# Minibinder mutations at the interface with Gilliamella excisionase

The target is excisionase from Gilliamella.

Target sequence: MQTKLVKASIWAKTQFADNSIPNRKTLKKWIEDGKIRGLVDESGSLWVYENEIFGVPPSIMKDVAILVKASA

Starting binder sequence: SSMDKMNPKLQKFVLKVVKEMLRKNAGKSSKEKREALFKLYKEKQESDTYKELRKYYSKRNIDSVFKQVAEMI

The two are predicted to dock like this:
Amino acid sequence: MQTKLVKASIWAKTQFADNSIPNRKTLKKWIEDGKIRGLVDESGSLWVYENEIFGVPPSIMKDVAILVKASA
Amino acid sequence: SSMDKMNPKLQKFVLKVVKEMLRKNAGKSSKEKREALFKLYKEKQESDTYKELRKYYSKRNIDSVFKQVAEMI
Repeated sequence: MQTKLVKASIWAKTQFADNSIPNRKTLKKWIEDGKIRGLVDESGSLWVYENEIFGVPPSIMKDVAILVKASA
Repeated sequence: SSMDKMNPKLQKFVLKVVKEMLRKNAGKSSKEKREALFKLYKEKQESDTYKELRKYYSKRNIDSVFKQVAEMI
């Protein structure tokens, strides 16, 4: 797992369309709830691991694996 | 939320591209299939489905999903 953290706002710009970037409150909640891998530091700054990919549930990977196996 | 609804559409798009790639490239090596996947994905970026997804997801995000999927091939 990558150990490099980036500001949550920078990470969000890599994942969402410009008009769909979550606000700070949403990003904080996702971090606190574990929906994205990150932390809130002692000053209240929000950080996310640079390799975090939004929107990739395990079910997509399972479905792809089934398709690949079936095509063998 | 609207993001929850968009996740199923992203999933369907990914699976559709993978299914088409596998059908068109039966019997080819994993390397050839991965190359075909990215070529097909690039072509599908012109689709109305992709354009709708881009209202919510960045190109970098969707590219990253396909890179992760390609590792499974």

All structures and binding effects described here are inferred by computation, not measured.

## The binder's first and second helices

The first design introduces M21A/K44Y into the starting binder. Neither M21, in helix 1, nor K44, in helix 2, keeps a persistent contact with the target. Predicted affinity rises, and the double mutant becomes the running best.

The new side chains also lack lasting contacts, but the binder now engages target S71: A26 rests against it, and G27 and K33 hydrogen-bond to its backbone. Binder V69 meanwhile loses target M61. The benefit is probably indirect, through a shift in how the binder's helices sit, and cannot be assigned to either mutation alone.

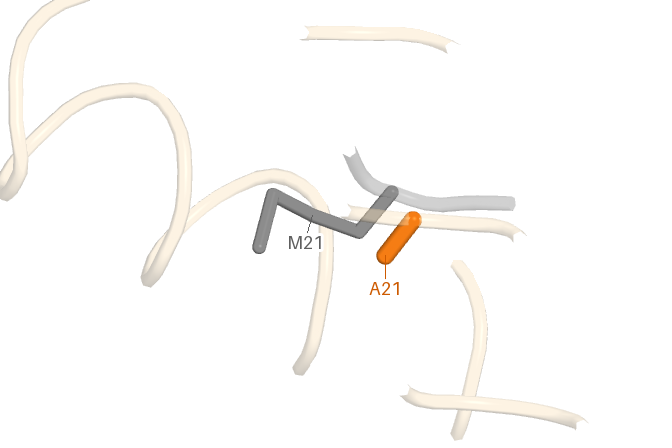
M21A is shown with the old side chain gray and the new one orange; target residues, blue in close-ups, are too distant to appear here. The close-ups each come from a single predicted structure, whose polar contacts are dashed; only those that persist from model to model count as bonds in the text.

E43K reverses the charge of a binder residue in helix 2 that has no stable partner on the target. Predicted affinity is essentially unchanged, and the mutation is not kept. The lysine finds no partner either, which probably explains why its charge matters so little.

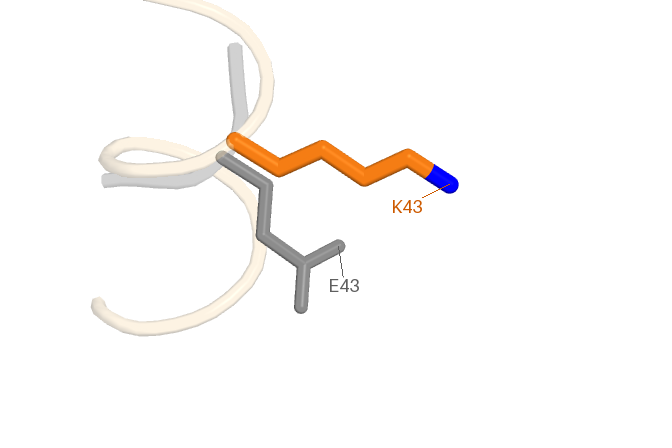
The binder's E43K site is shown, with no target residue near enough to draw.

In helix 1, Q11R replaces a binder glutamine that lies against target P57 and I60. Predicted affinity falls sharply, so Q11 stays. The variant cannot be placed reliably on the target, leaving its contacts unknown. A longer, positively charged side chain may be hard to accommodate against this nonpolar patch.

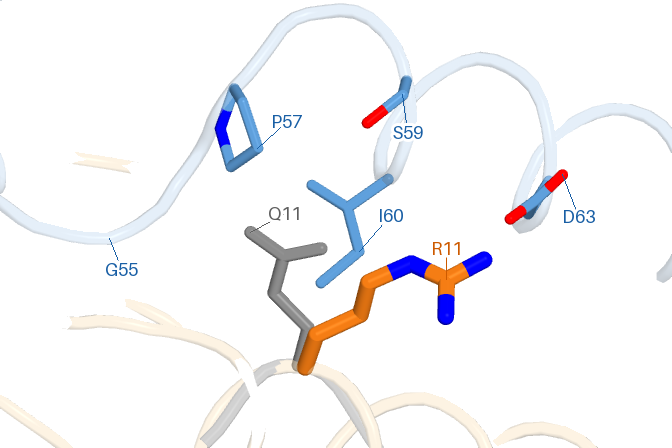
Q11R is overlaid on the earlier design's pose, beside target G55, P57, S59, I60 and D63.

Further along that helix, K19R alters a binder lysine in contact with target L67. With no clear change in predicted affinity, the running best stands. Arginine meets the same leucine, suggesting that the hydrocarbon stem of either basic residue serves equally well.

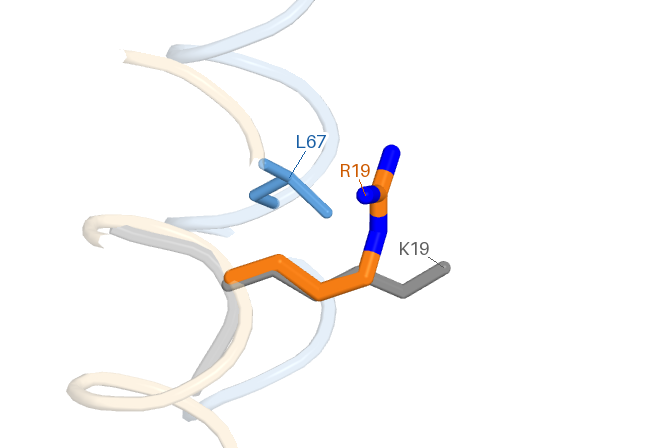
Binder mutation K19R appears next to target L67.

L15Y puts an aromatic ring in place of the binder's helix 1 leucine that touches target I60 and D63. Predicted affinity holds about level, and leucine is retained. The tyrosine keeps target D63 but exchanges I60 for L67, while binder V18 gains target V64. These gains and losses plausibly offset each other.

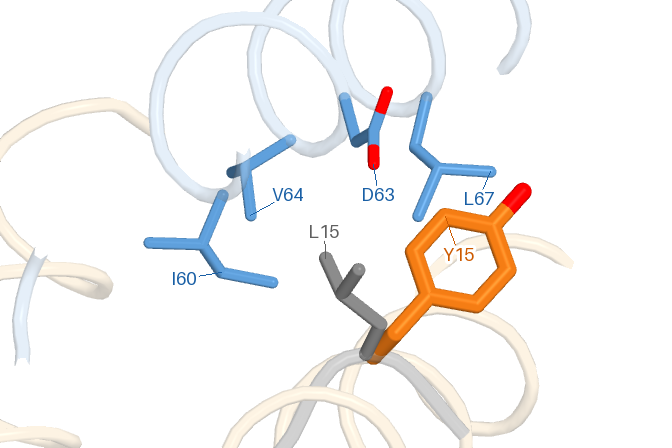
L15Y is drawn with target I60, D63, V64 and L67.

The next design pairs binder mutations in helices 1 and 2, N7D/K33Q. N7 only grazes target G55, whereas K33 lies against target S71 and hydrogen-bonds to its backbone and side chain. Predicted affinity falls, and the pair is dropped.

Binder D7 still grazes target G55, but Q33 makes only marginal contact with target S71, and binder A26 loses its packing there. Weaker anchoring at S71 is a plausible cause, since glutamine is shorter than lysine and lacks its charged amino group. However, the added negative charge at position 7 could also contribute.

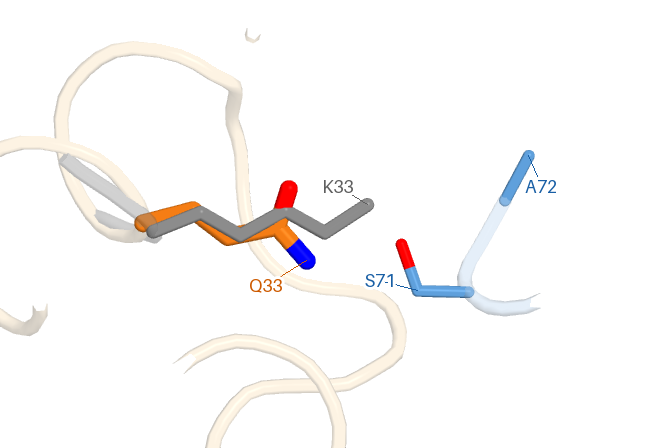
K33Q is shown alongside target S71 and A72.

## Around the target's I53–V56 loop

In binder helix 4, V65I adds a carbon to a valine seated against target V56. This raises predicted affinity, and I65 joins A21 and Y44 in the running best. Isoleucine keeps the V56 contact, while binder V14 loses target I60. The contacts alone do not explain the gain, although the larger branched side chain may fill the space beside this hydrophobic loop more completely.

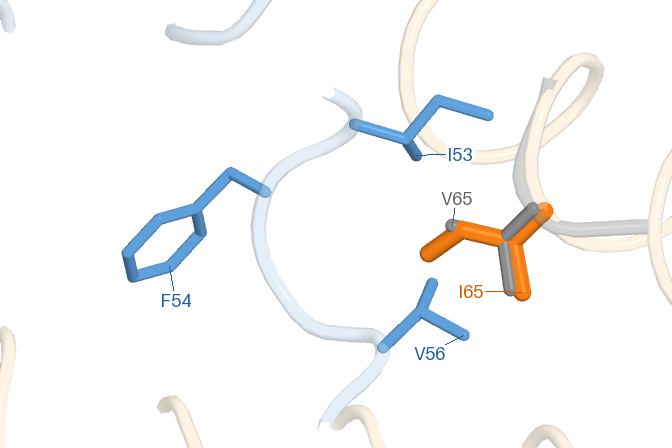
V65I is pictured with target I53, F54 and V56.

N7S shortens the binder's helix 1 asparagine, which in the running best now leans on target F54. Predicted affinity scarcely moves, so N7 remains. Serine has no lasting contact with the target, suggesting that the asparagine's contact with F54 contributes little.

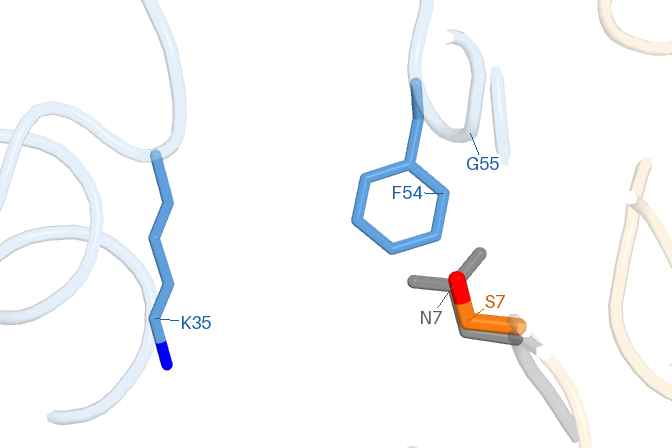
Target K35, F54 and G55 are drawn around binder mutation N7S.

## The binder's S58 loop and first helix

S58Y changes the loop between binder helices 3 and 4. The serine hydrogen-bonds to the backbone of target T14 and Q15, and its own backbone also bonds to that of Q15. A large fall in predicted affinity follows, and the mutation is discarded. No dependable bound arrangement emerges for the variant. Serine's small size probably lets the two backbones approach closely, whereas tyrosine would crowd them and carry its hydroxyl too far out to make the same bonds.

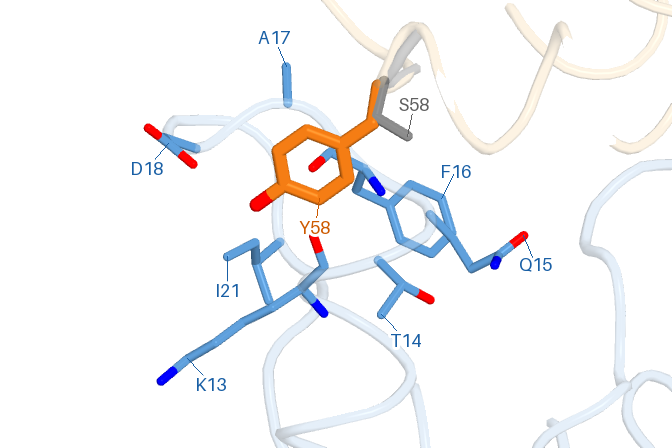
S58Y is superimposed on the earlier design's pose, with target K13 through D18 and I21.

Back in helix 1, L15G removes the binder side chain that contacts target I60 and D63. Predicted affinity falls steeply, and the running best keeps leucine. Glycine makes no sustained contact. Elsewhere, binder N7 and Q68 lose target F54 and I53, respectively, while binder S58 gains packing with target Q15. Because tyrosine is tolerated here, the position seems to need bulk rather than leucine specifically; glycine's flexibility may also weaken the helix.

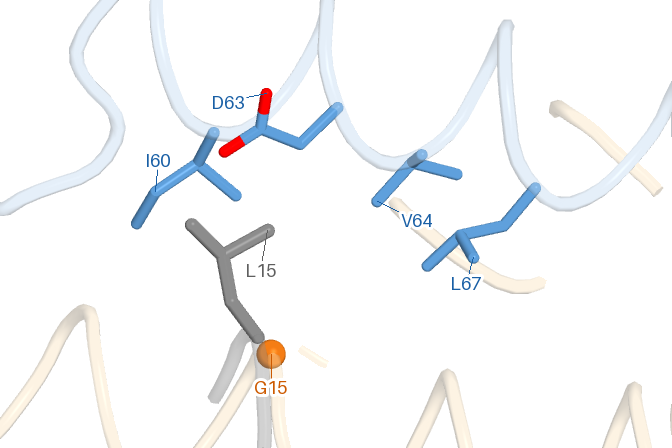
L15G is shown facing target I60, D63, V64 and L67.

In the same helix, L10Y replaces a binder leucine that just brushes target F54 and G55. Predicted affinity rises substantially, and the mutation is carried into the running best.

The tyrosine settles against target G55 and V56. Binder Q11 gains a hydrogen bond to the G55 backbone and a contact with V56, and binder M3 reaches target F54. In exchange, binder N7, Y57 and Q68 lose target F54, F16 and I53, respectively. Glycine leaves the target backbone accessible to a flat ring, so tyrosine plausibly fits this loop better and helps seat its neighbors.

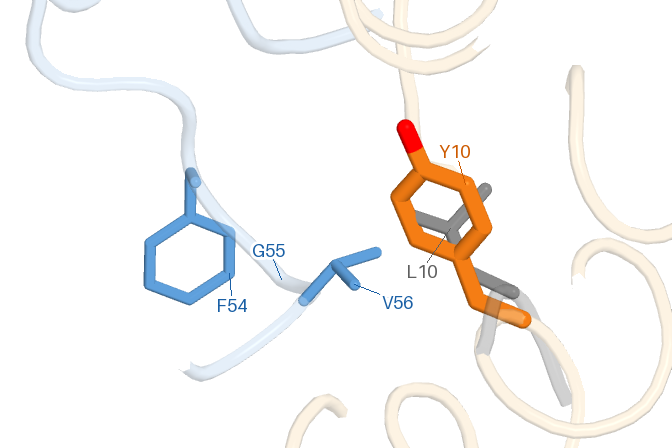
L10Y appears with target F54, G55 and V56.

## Near the target's C-terminus and T14–S20 segment

I73N makes the binder's terminal residue polar, at a site where isoleucine touches target V68. The result is a steep fall in predicted affinity, and I73 is kept. Asparagine still touches V68, and binder Q68 regains target I53, but the backbone hydrogen bond between binder G27 and target S71 disappears. An amide is probably a poor partner for valine, and the loss of hydrophobic bulk may also unsettle this end of the binder.

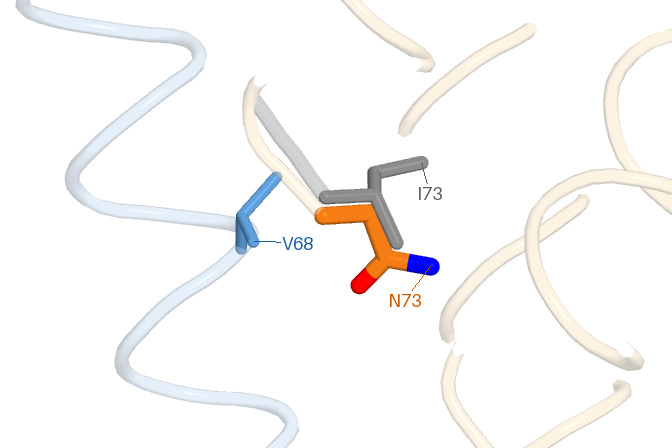
Binder mutation I73N is drawn beside target V68.

In binder helix 3, Y56V replaces a tyrosine whose backbone hydrogen-bonds to that of target A17. Predicted affinity falls by a wide margin, so the tyrosine stays.

The backbone bond survives, but other contacts rearrange. Binder Q11 loses its bond to target G55 and its contact with V56, and binder I73 loses target V68. Binder N7 now bonds to the G55 backbone, and binder V69 meets target M61. The ring may support the binder's own fold, a role that the smaller, less helix-friendly valine would fill poorly.

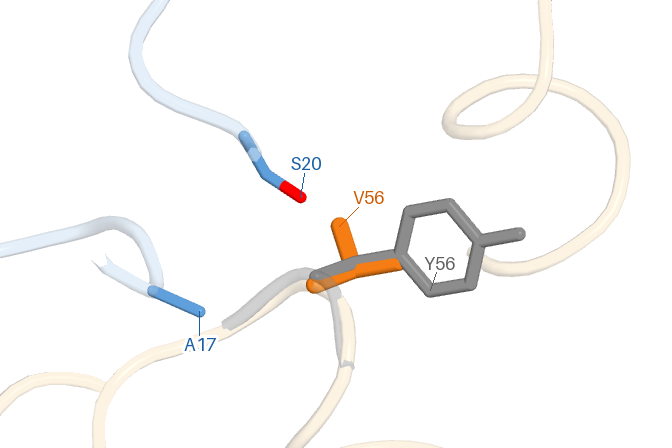
Y56V is pictured with target A17 and S20.

A26R lengthens a residue in the loop after binder helix 1, where alanine now only skims target S71. Predicted affinity stays much the same, and the mutation is not adopted. Arginine lies more fully against S71, but the cost of restraining a long, flexible side chain may cancel any benefit.

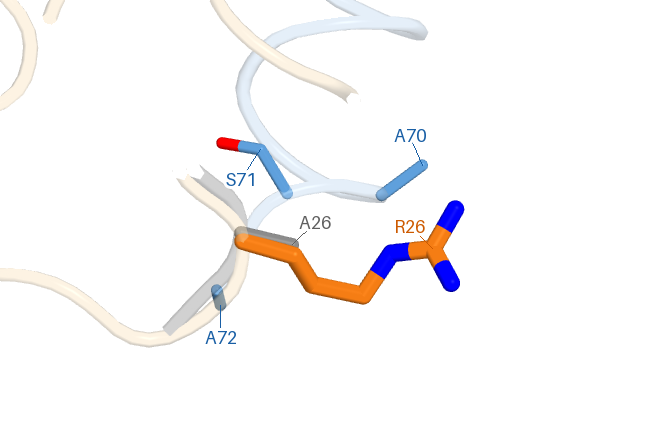
A26R is shown near target A70, S71 and A72.

R60S shortens an arginine in binder helix 4 that rests on target T14. There is no appreciable shift in predicted affinity, and the running best is unchanged. Serine trades that packing for a hydrogen bond to the T14 backbone, apparently an even exchange.

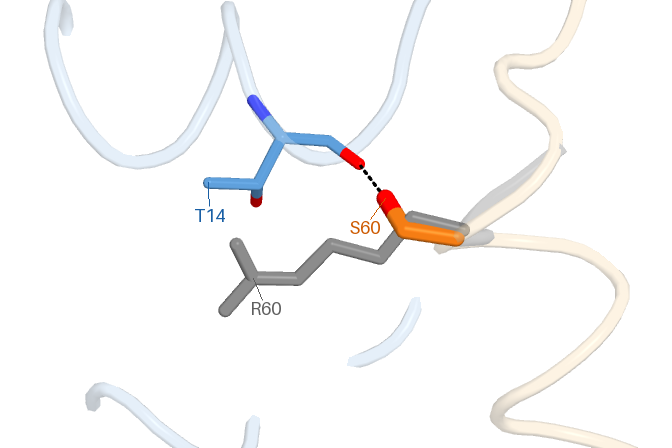
Binder mutation R60S appears with target T14.

## Contacts with target G55 and S71

Y10F/A26G removes a hydroxyl from binder Y10, which lies against target G55 and V56, and a methyl from binder A26, which lightly touches target S71. Predicted affinity falls sharply, and neither mutation is kept.

F10 only grazes target F54, while G26 remains marginal at target S71. Binder M3 loses target F54, Q11 its bond to target G55, and S58 its packing with target F16; binder L15 and Y57 gain target D63 and F16, respectively. Several gains from L10Y are thus reversed, suggesting that the hydroxyl helps position the ring. Glycine could also loosen the binder loop, however, and this design cannot separate the two effects.

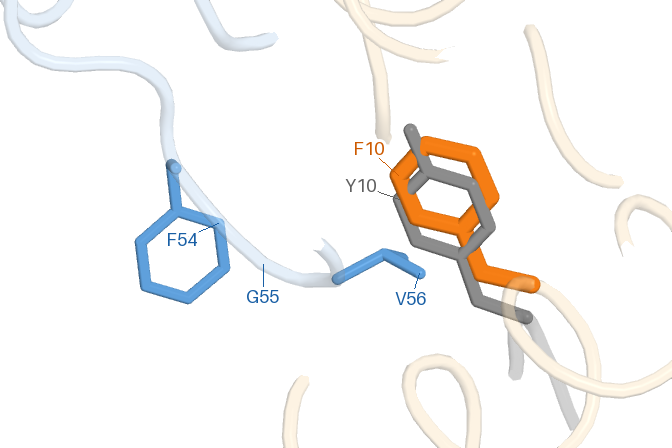
Y10F is drawn with target F54, G55 and V56.

## The whole interface

The best design overall carries L10Y/M21A/K44Y/V65I. Its predicted affinity is far above that of the starting binder, and its interface is modelled with confidence.

Final binder sequence: SSMDKMNPKYQKFVLKVVKEALRKNAGKSSKEKREALFKLYKEYQESDTYKELRKYYSKRNIDSIFKQVAEMI

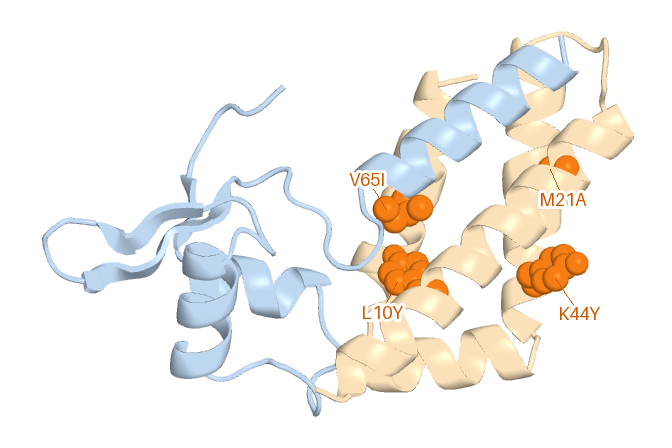
The final complex shows the target in pale blue and the binder in pale orange, with side chains that differ from the start as orange spheres.

The predictions favor a binder that covers the target's I53–P57 loop and the nonpolar face of the following helix. At the loop, they prefer tyrosine at binder position 10, glutamine at 11 and isoleucine at 65. Along the helix, they favor a bulky side chain at binder position 15 and a hydrophobic one at 73, with L22, V69 and M72 supplying further modelled packing.

Hydrogen bonds flank this surface. A small serine at binder position 58 meets the backbone of target T14 and Q15, binder N61 bonds to target Q15 and F54, and binder G27 and K33 hold target S71. Binder Y56 and the A21/Y44 pair are also favored, possibly as structural support, while positions 7, 19, 26, 43 and 60 tolerate the single mutations tried.

In the binder, the predictions argue against arginine at 11, glycine at 15, valine at 56, a large ring at 58 and a polar amide at 73, as well as the combinations N7D/K33Q and Y10F/A26G.